The target is an AAA domain-containing protein.

Target sequence: MAIRISIANQKGGCGKTSTAINLSDALRRSNYKVLFLDCDPQANATKLLQMAPEANPGVTELLLNPDMKVEECMTATKLPNVSLVRGNIRLASVENRLRDPAVYPIPIGVLKNKVRKDLPFDFVIFDTPPSLSLITMNALSASDHVIVPMESGSGFSFDGLDDLLNIISTVQGSVQADLAILGVLLTKHDARRNVCQAVFQMVKDRFKGDFLETTISMSTSAQKAELQRDTVLQFDRKCSASRDYLMLAQEVLTRLQVKPVPKTKGEGIRVATESVAEEPAQVG

Starting binder sequence: MEEARRLRGLPAPEAAYEAYMMILEYGRARARGEEPSPESREEFREALEIFREAYRAWRRERR

In silico complex, binder last:
């Protein structure tokens, strides 16, 4: 059964796409199969992940064609075990196309019917636009969990967060009762700065158990990776941001109680046999 | 406020759809960078509540 996770915040520049692509890369490196849906009209994740530009059906066609199956939209990516459903600029027009209540009585529920839990993937990751749009609400309605990236430091603001939380609550009370906040993720964080320490504590106090302990450091390697259309893990495996995304993946796996997938090679290597291998709830 | 009262007088499927359209318009304004007034924020919160209520009522009727 696939675990479906939206990466969402209405504020731009908070690290949504970076979180979505790098979490996906971190998960596949632990032998998980990931389906990535690029739900942003700007399609930055598509441009990064795709092997070549193609005219395949994507999220737009999935939403607008009742007969389209998600399996028809899947393509391989540059990342092994990561499959892509493409975004494109035509997503910007989806809201106007779904206005007929006789045809679409629950327009936020369309994607939920397409992206089922029985797909042959361990995870489904939705990269949402920086807006409170039909597309974002569709991704949330199709998800089991949501991660909310927020910029740490002097760029931090609770502005717009209540709107997002109200939308999440509405989805929880209606189309997707099982939707849960996995956590708020602080990005562009520098633990040495007093302002970042203050933001960390404020967010932790406000969200309590809905707060991810892992933070994503500011990183010039992450910026350079984006320019080369690469994940930071592919571009600079040893930088702080790469370590942080690997830690994020481990925290996500722990909170969701996902068992490790055995590697297909080298599984005969005997690591230390002490029985402290897994610690439930230890990450939180 | 007067819009919220009107919506609550509609049959559940129509109320859900109209509330959704108000939510959508708020999101478009935010995407354009418009700072919402306190009035607009309250209308948005009411639309979300109406959508939830109408959706639940509609689901009960379909049972």
């Amino acid at each position: 059964m696939a675990i479906r996770i939206s990466i969402a915040n209405q504020k731009g520049g908070c690290g949504k796409t970076s979180t979505a692509i790098n979490l996906s890369d971190a998960l596949r490196r632990s032998n998980y199969k990931v389906l990535f849906l690029d739900c942003d009209p700007q399609a930055n994740a598509t441009k990064l992940l795709q092997m070549a530009p193609e005219a395949n059906p994507g999220v737009t066609e999935l939403l607008l064609n009742p007969d389209m199956k998600v399996e028809e939209c899947m393509t391989a990516t540059k990342l092994p075990n990561v499959s892509l459903v493409r975004g494109n600029i035509r997503l910007a027009s989806v809201e106007n196309r779904l206005r007929d209540p006789a045809v679409y009585p629950i327009p936020i529920g369309v994607l939920k019917n397409k992206v089922r839990k029985d797909l042959p993937f361990d995870f489904v990751i939705f990269d949402t636009p920086p807006s409170l749009s039909l597309i974002t609400m569709n991704a949330l309605s199709a998800s089991d969990h949501v991660i909310v990236p927020m910029e740490s430091g002097s760029g931090f603001s609770f502005d717009g967060l209540d709107d997002l939380l109200n939308i999440i609550s509405t989805v929880q009370g209606s189309v997707q009762a099982d939707l849960a906040i996995l956590g708020v993720l602080l990005t562009k964080h520098d633990a040495r700065r007093n302002v970042c320490q203050a933001v960390f504590q404020m967010v932790k106090d406000r969200f309590k158990g809905d707060f991810l302990e892992t933070t994503i450091s500011m990183s010039t390697s992450a910026q350079k990776a984006e320019l080369q259309r690469d994940t930071v893990l592919q571009f600079d495996r040893k930088c702080s941001a790469s370590r942080d995304y690997l830690m994020l993946a481990q925290e996500v796996l722990t909170r969701l109680q996902v068992k490790p997938v055995p590697k297909t090679k080298g599984e005969g290597i005997r690591v230390a046999t002490e029985s402290v291998a897994e610690e439930p709830a230890q990450v939180g | 406020m007067e819009e919220a009262r009107r919506l609550r007088g509609l049959p559940a499927p129509e109320a859900a759809y109209e509330a959704y359209m108000m939510i959508l318009e708020y999101g478009r304004a935010r995407a354009r960078g418009e700072e919402p007034s306190p009035e607009s924020r309250e209308e948005f919160r009411e639309a979300l509540e109406i959508f939830r209520e109408a959706y639940r009522a509609w689901r009960r009727e379909r049972r």

All structures and binding effects described here are computed, not measured.

## Position 17

Does the Y17H variant show enhanced predicted affinity over the starting design? Yes, and it becomes the working design.

In the binder's second helix, Tyr17 rests against the target's loop residues Arg99 and Pro101 and hydrogen-bonds to the Arg99 backbone. The smaller histidine keeps both neighbors but loses that bond, while binder Leu48 loses touch with target Ile167. These contacts do not explain the gain.

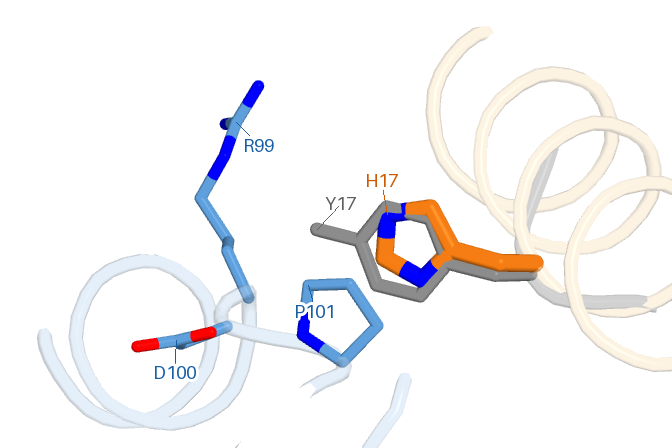
Y17H beside target Arg99, Asp100 and Pro101, with the old side chain gray, the new one orange and the target's residues blue. Dashes in these pictures mark polar contacts in a single prediction; some don't hold up in repeat predictions, and the text doesn't count them.

## Positions 17 and 24

Is the H17Y+L24F variant predicted to bind the target more strongly? No, it appears to bind far more weakly, and both changes are dropped.

Leu24, also in the second helix, sits against target Glu95, Ser133 and Leu134, but the variant cannot be placed reliably on the target. Since the starting design accommodates Tyr17, phenylalanine is the likely cause, perhaps because its rigid ring fits poorly here.

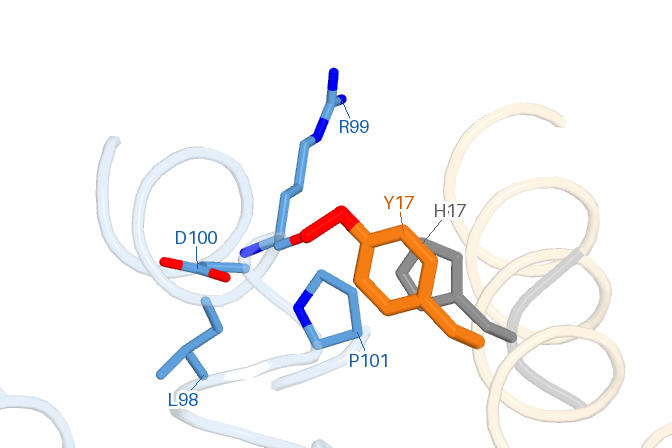
H17Y with target Leu98, Arg99, Asp100 and Pro101.

## Position 30

Which is expected to bind more tightly, the R30K variant or the working design? Neither; they look equivalent, so Arg30 stays.

This second-helix arginine forms a salt bridge with target Asp163. Lysine preserves the positive charge and the bridge, and adds a hydrogen bond to target Gln10 without evident benefit.

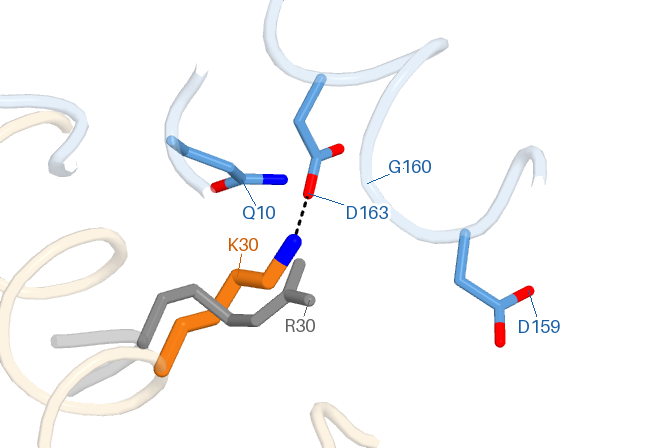
R30K with target Gln10, Asp159, Gly160 and Asp163.

## Position 55

What does Y55N do to the modelled interaction? It loosens it greatly, and Tyr55 is retained.

From the binder's third helix, the tyrosine lies against target Ile106, Ser174 and Val175. With asparagine, no dependable bound arrangement emerges. A short, polar side chain probably cannot replace the ring on this largely nonpolar patch.

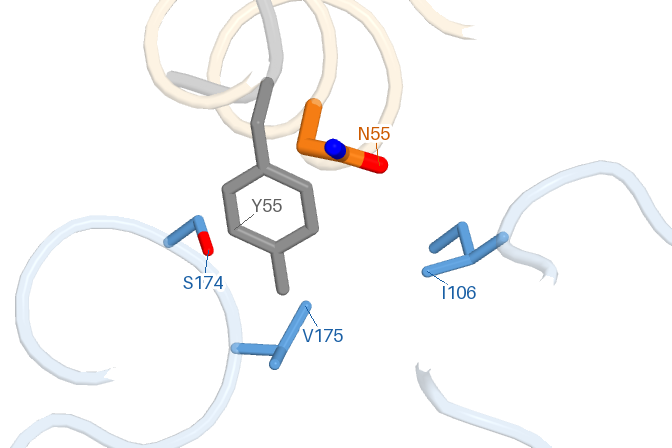
Y55N with target Ile106, Ser174 and Val175.

## Position 45

Is the R45L variant predicted to hold onto the target as well as before? Yes, just as well, though it is not carried forward.

Arg45, in the third helix, only grazes target Asn166, whereas leucine settles against it. Binder Arg52 also gains a hydrogen bond to target Thr170, and binder Trp58 meets target Pro105, yet these additions bring no clear advantage.

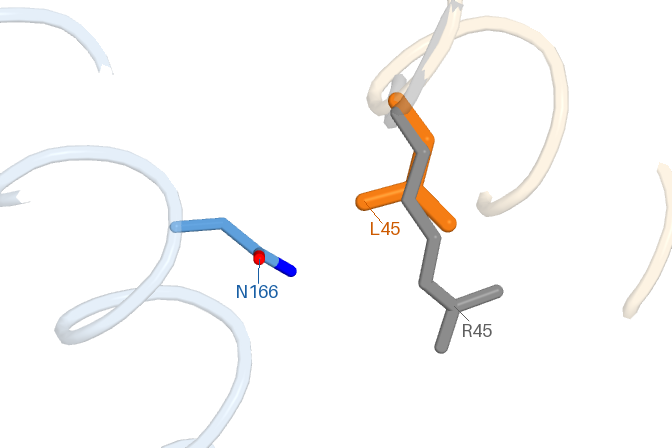
R45L beside target Asn166.

## Position 13

Does the P13L variant have higher computed affinity than the working design? Yes, and Leu13 is adopted.

Pro13, near the start of the second helix, makes no lasting contact with the target. Leucine reaches the target's Pro105, and covering that nonpolar ring plausibly accounts for the improvement.

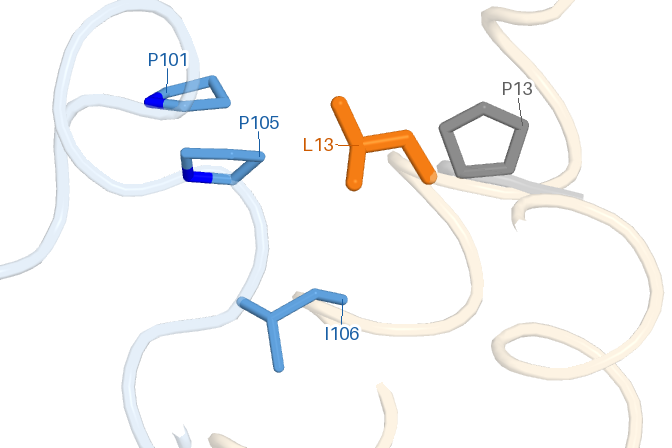
P13L with target Pro101, Pro105 and Ile106.

## Position 52

Is the R52E variant predicted to bind more strongly? Yes, it appears to, and Glu52 joins the working design.

Arginine and glutamate both lean on target Gly173 from the third helix, so the contacts leave the gain unexplained. Reversing the charge may improve the broader electrostatics.

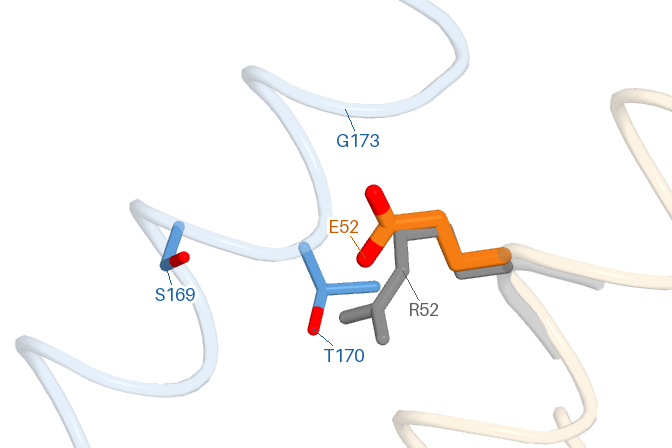
R52E with target Ser169, Thr170 and Gly173.

## Position 24

Between the L24E variant and the working design, which is modelled as the tighter binder? The working design, which keeps Leu24.

Glutamate gives up leucine's fit against target Glu95, Ser133 and Leu134. It forms a salt bridge with target Arg99, but brings its negative charge close to Glu95, and the bridge from binder Arg28 to Glu95 disappears. Repulsion and lost contacts probably outweigh the new pairing.

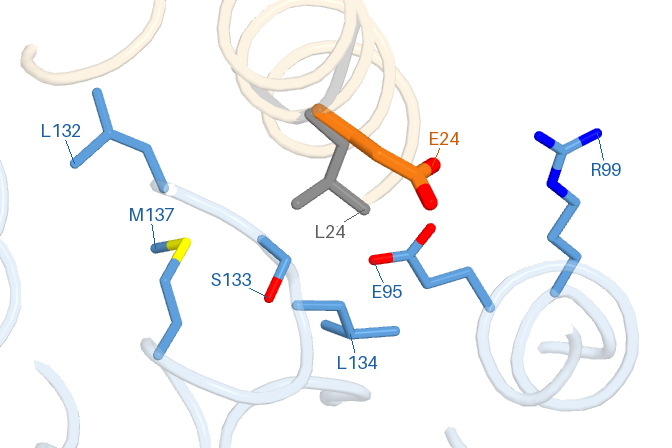
L24E with target Glu95, Arg99, Leu132, Ser133, Leu134 and Met137.

## Positions 13 and 45

How does L13I+R45S affect the predicted interaction? It loosens it, so neither change is kept.

Isoleucine touches target Pro105 as leucine does, and serine, like arginine, only brushes target Asn166. The contacts offer no explanation. Both new residues favor helices less than those they replace, which could matter, but the loss cannot be assigned to either alone.

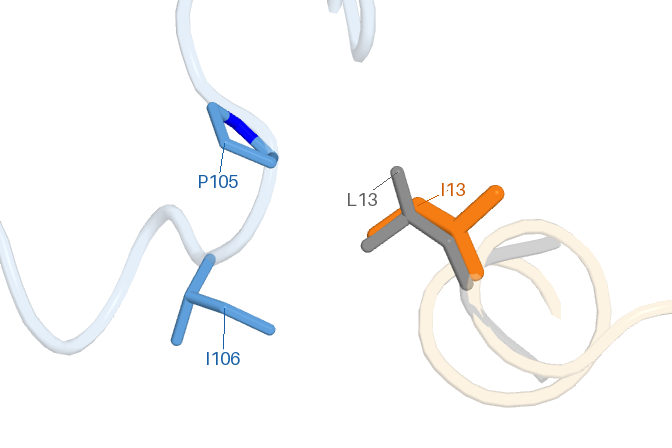
L13I with target Pro105 and Ile106.

## Positions 16 and 21

Is the A16V+M21E variant expected to hold the target as well as the working design does? Yes, and even better; both changes carry forward.

In the second helix, Ala16 has no steady partner, while valine lightly touches target Pro105 and Ile106. Glu21 keeps methionine's contact with target Arg99 and adds a salt bridge to it. Elsewhere, binder Arg41 gains a bridge to target Asp163, binder Arg30 loses one to target Asp159, and binder Leu24 leaves target Ser133. Pairing with Arg99 is a plausible source of the gain, although neither change is tested alone.

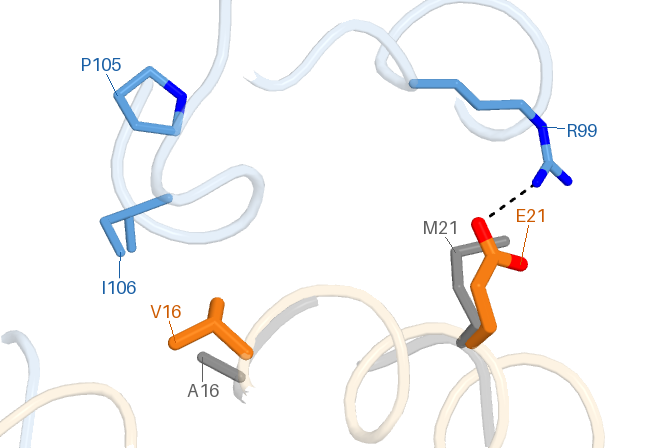
A16V+M21E with target Arg99, Pro105 and Ile106.

## Position 31

Does the A31N variant show enhanced predicted affinity? No, it is comparable to the working design, and Ala31 remains.

Alanine, late in the second helix, does not consistently reach the target. Asparagine meets target Ser131 and hydrogen-bonds to the backbone of neighboring Leu132. That bond may only repay the cost of stripping water from the polar groups.

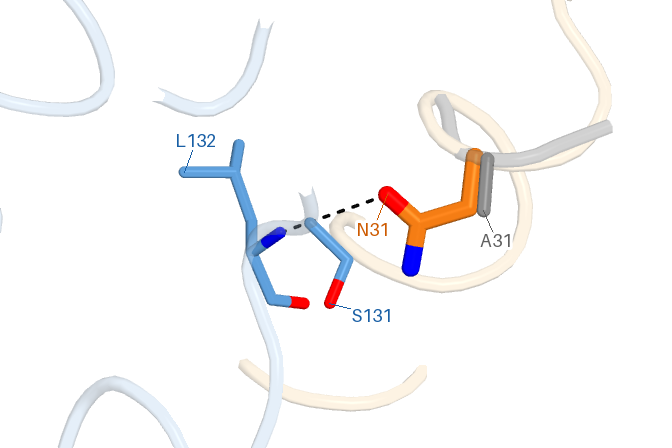
A31N with target Ser131 and Leu132.

## Position 40

Is the S40A variant predicted to bind more strongly? No, it appears comparable, so Ser40 stays.

Neither serine nor alanine makes a stable contact with the target from this third-helix position, which fits the lack of effect.

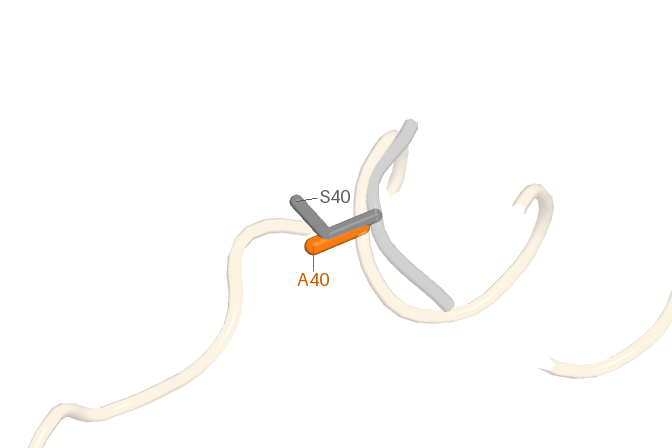
S40A, with no target residue near enough to be drawn.

## Positions 20 and 27

Which is computed to bind more tightly, the Y20T+G27L variant or the working design? The variant, and both changes are adopted.

In the second helix, Tyr20 lies against target Pro107, Ile108 and Leu134; the smaller threonine retains only Pro107. Gly27 scarcely reaches target Leu132, whereas leucine nestles against Leu132, Ser133 and Ile167. Binder Phe51 also gains contact with target Thr170, Ser174 and Val175. Shrinking one side chain while enlarging the other may seat the helices better, but their separate contributions are unknown.

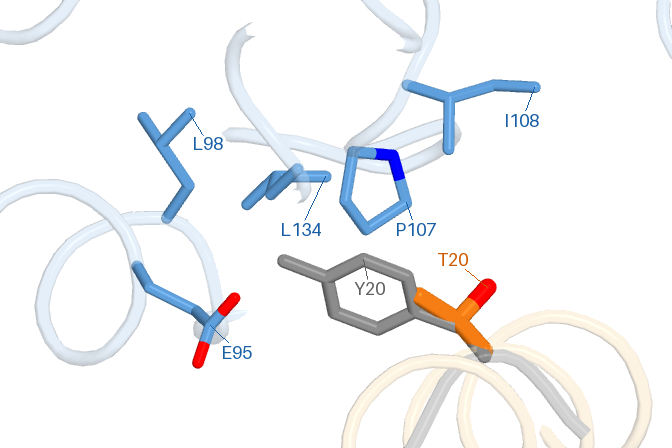
Y20T with target Glu95, Leu98, Pro107, Ile108 and Leu134.

## Position 24 again

What does L24R do to the predicted interaction? Nothing notable; the interaction holds, and Leu24 is kept.

Like leucine, arginine lies along target Glu95 and Leu134, probably using its flexible hydrocarbon stem. It adds a hydrogen bond to target Asn96 but approaches the positive target Arg99. Binder Arg28 moves away from that like charge and binder Thr20 gains target Leu134, while binder Ile23 and Phe51 lose target Met137 and Thr170, respectively. The gains and losses seem to cancel.

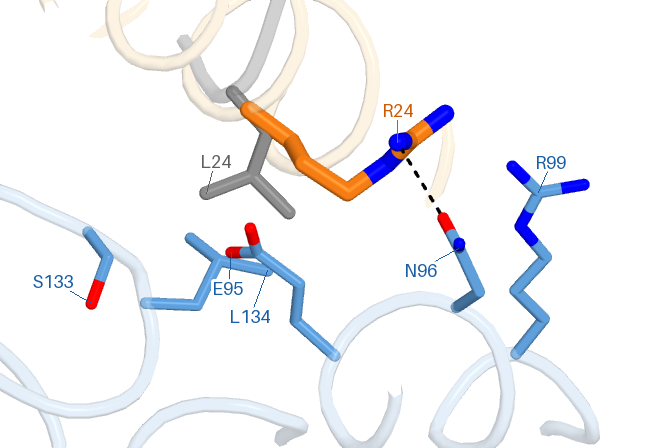
L24R with target Glu95, Asn96, Arg99, Ser133 and Leu134.

## What does this target want from a binder?

The best design carries P13L+A16V+Y17H+Y20T+M21E+G27L+R52E. It is predicted to bind far better than the starting design, with a confidently modelled interface.

Final sequence: MEEARRLRGLPALEAVHEATEMILEYLRARARGEEPSPESREEFREALEIFEEAYRAWRRERR

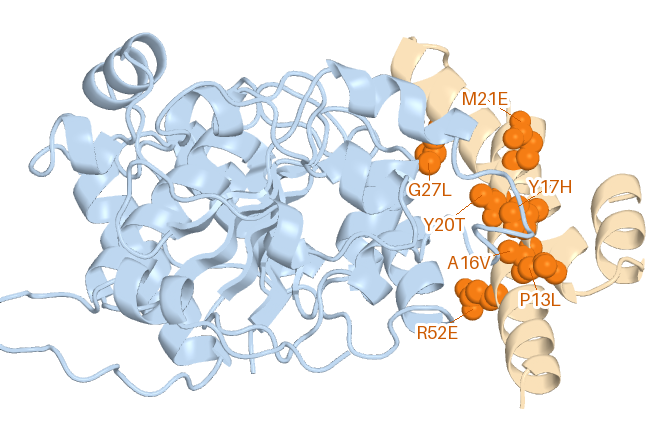
The whole final complex, with the target pale blue, the binder pale orange and side chains that differ from the start as orange spheres.

The predictions favor covering the target's loop from Pro101 to Ile108 with mostly nonpolar side chains. Binder Leu13, Val16, Thr20 and Trp58 line it, as does His17, which in the final model also hydrogen-bonds to the backbone of target Tyr104 and Pro105. The aromatic rings of binder Phe51 and Tyr55 span from this loop to target Ser174 and Val175. Leucines at binder positions 24 and 27 cover the target's stretch from Leu132 to Leu134, while hydrophobic Phe44 and Leu48 of the binder lie along the target helix from Asp163 to Thr170.

Around this core, the favored design pairs opposite charges: binder Glu21 with target Arg99, binder Arg28 with target Glu95, and binder Arg30, where lysine also serves, with target Asp163. Glutamate is preferred to arginine at binder position 52, and ends up hydrogen-bonded to target Thr170.

The predictions argue against asparagine at binder position 55, phenylalanine or glutamate at 24, and the L13I+R45S combination. Extra contacts from Lys30, Asn31 or Leu45 on the binder bring no clear computed gain.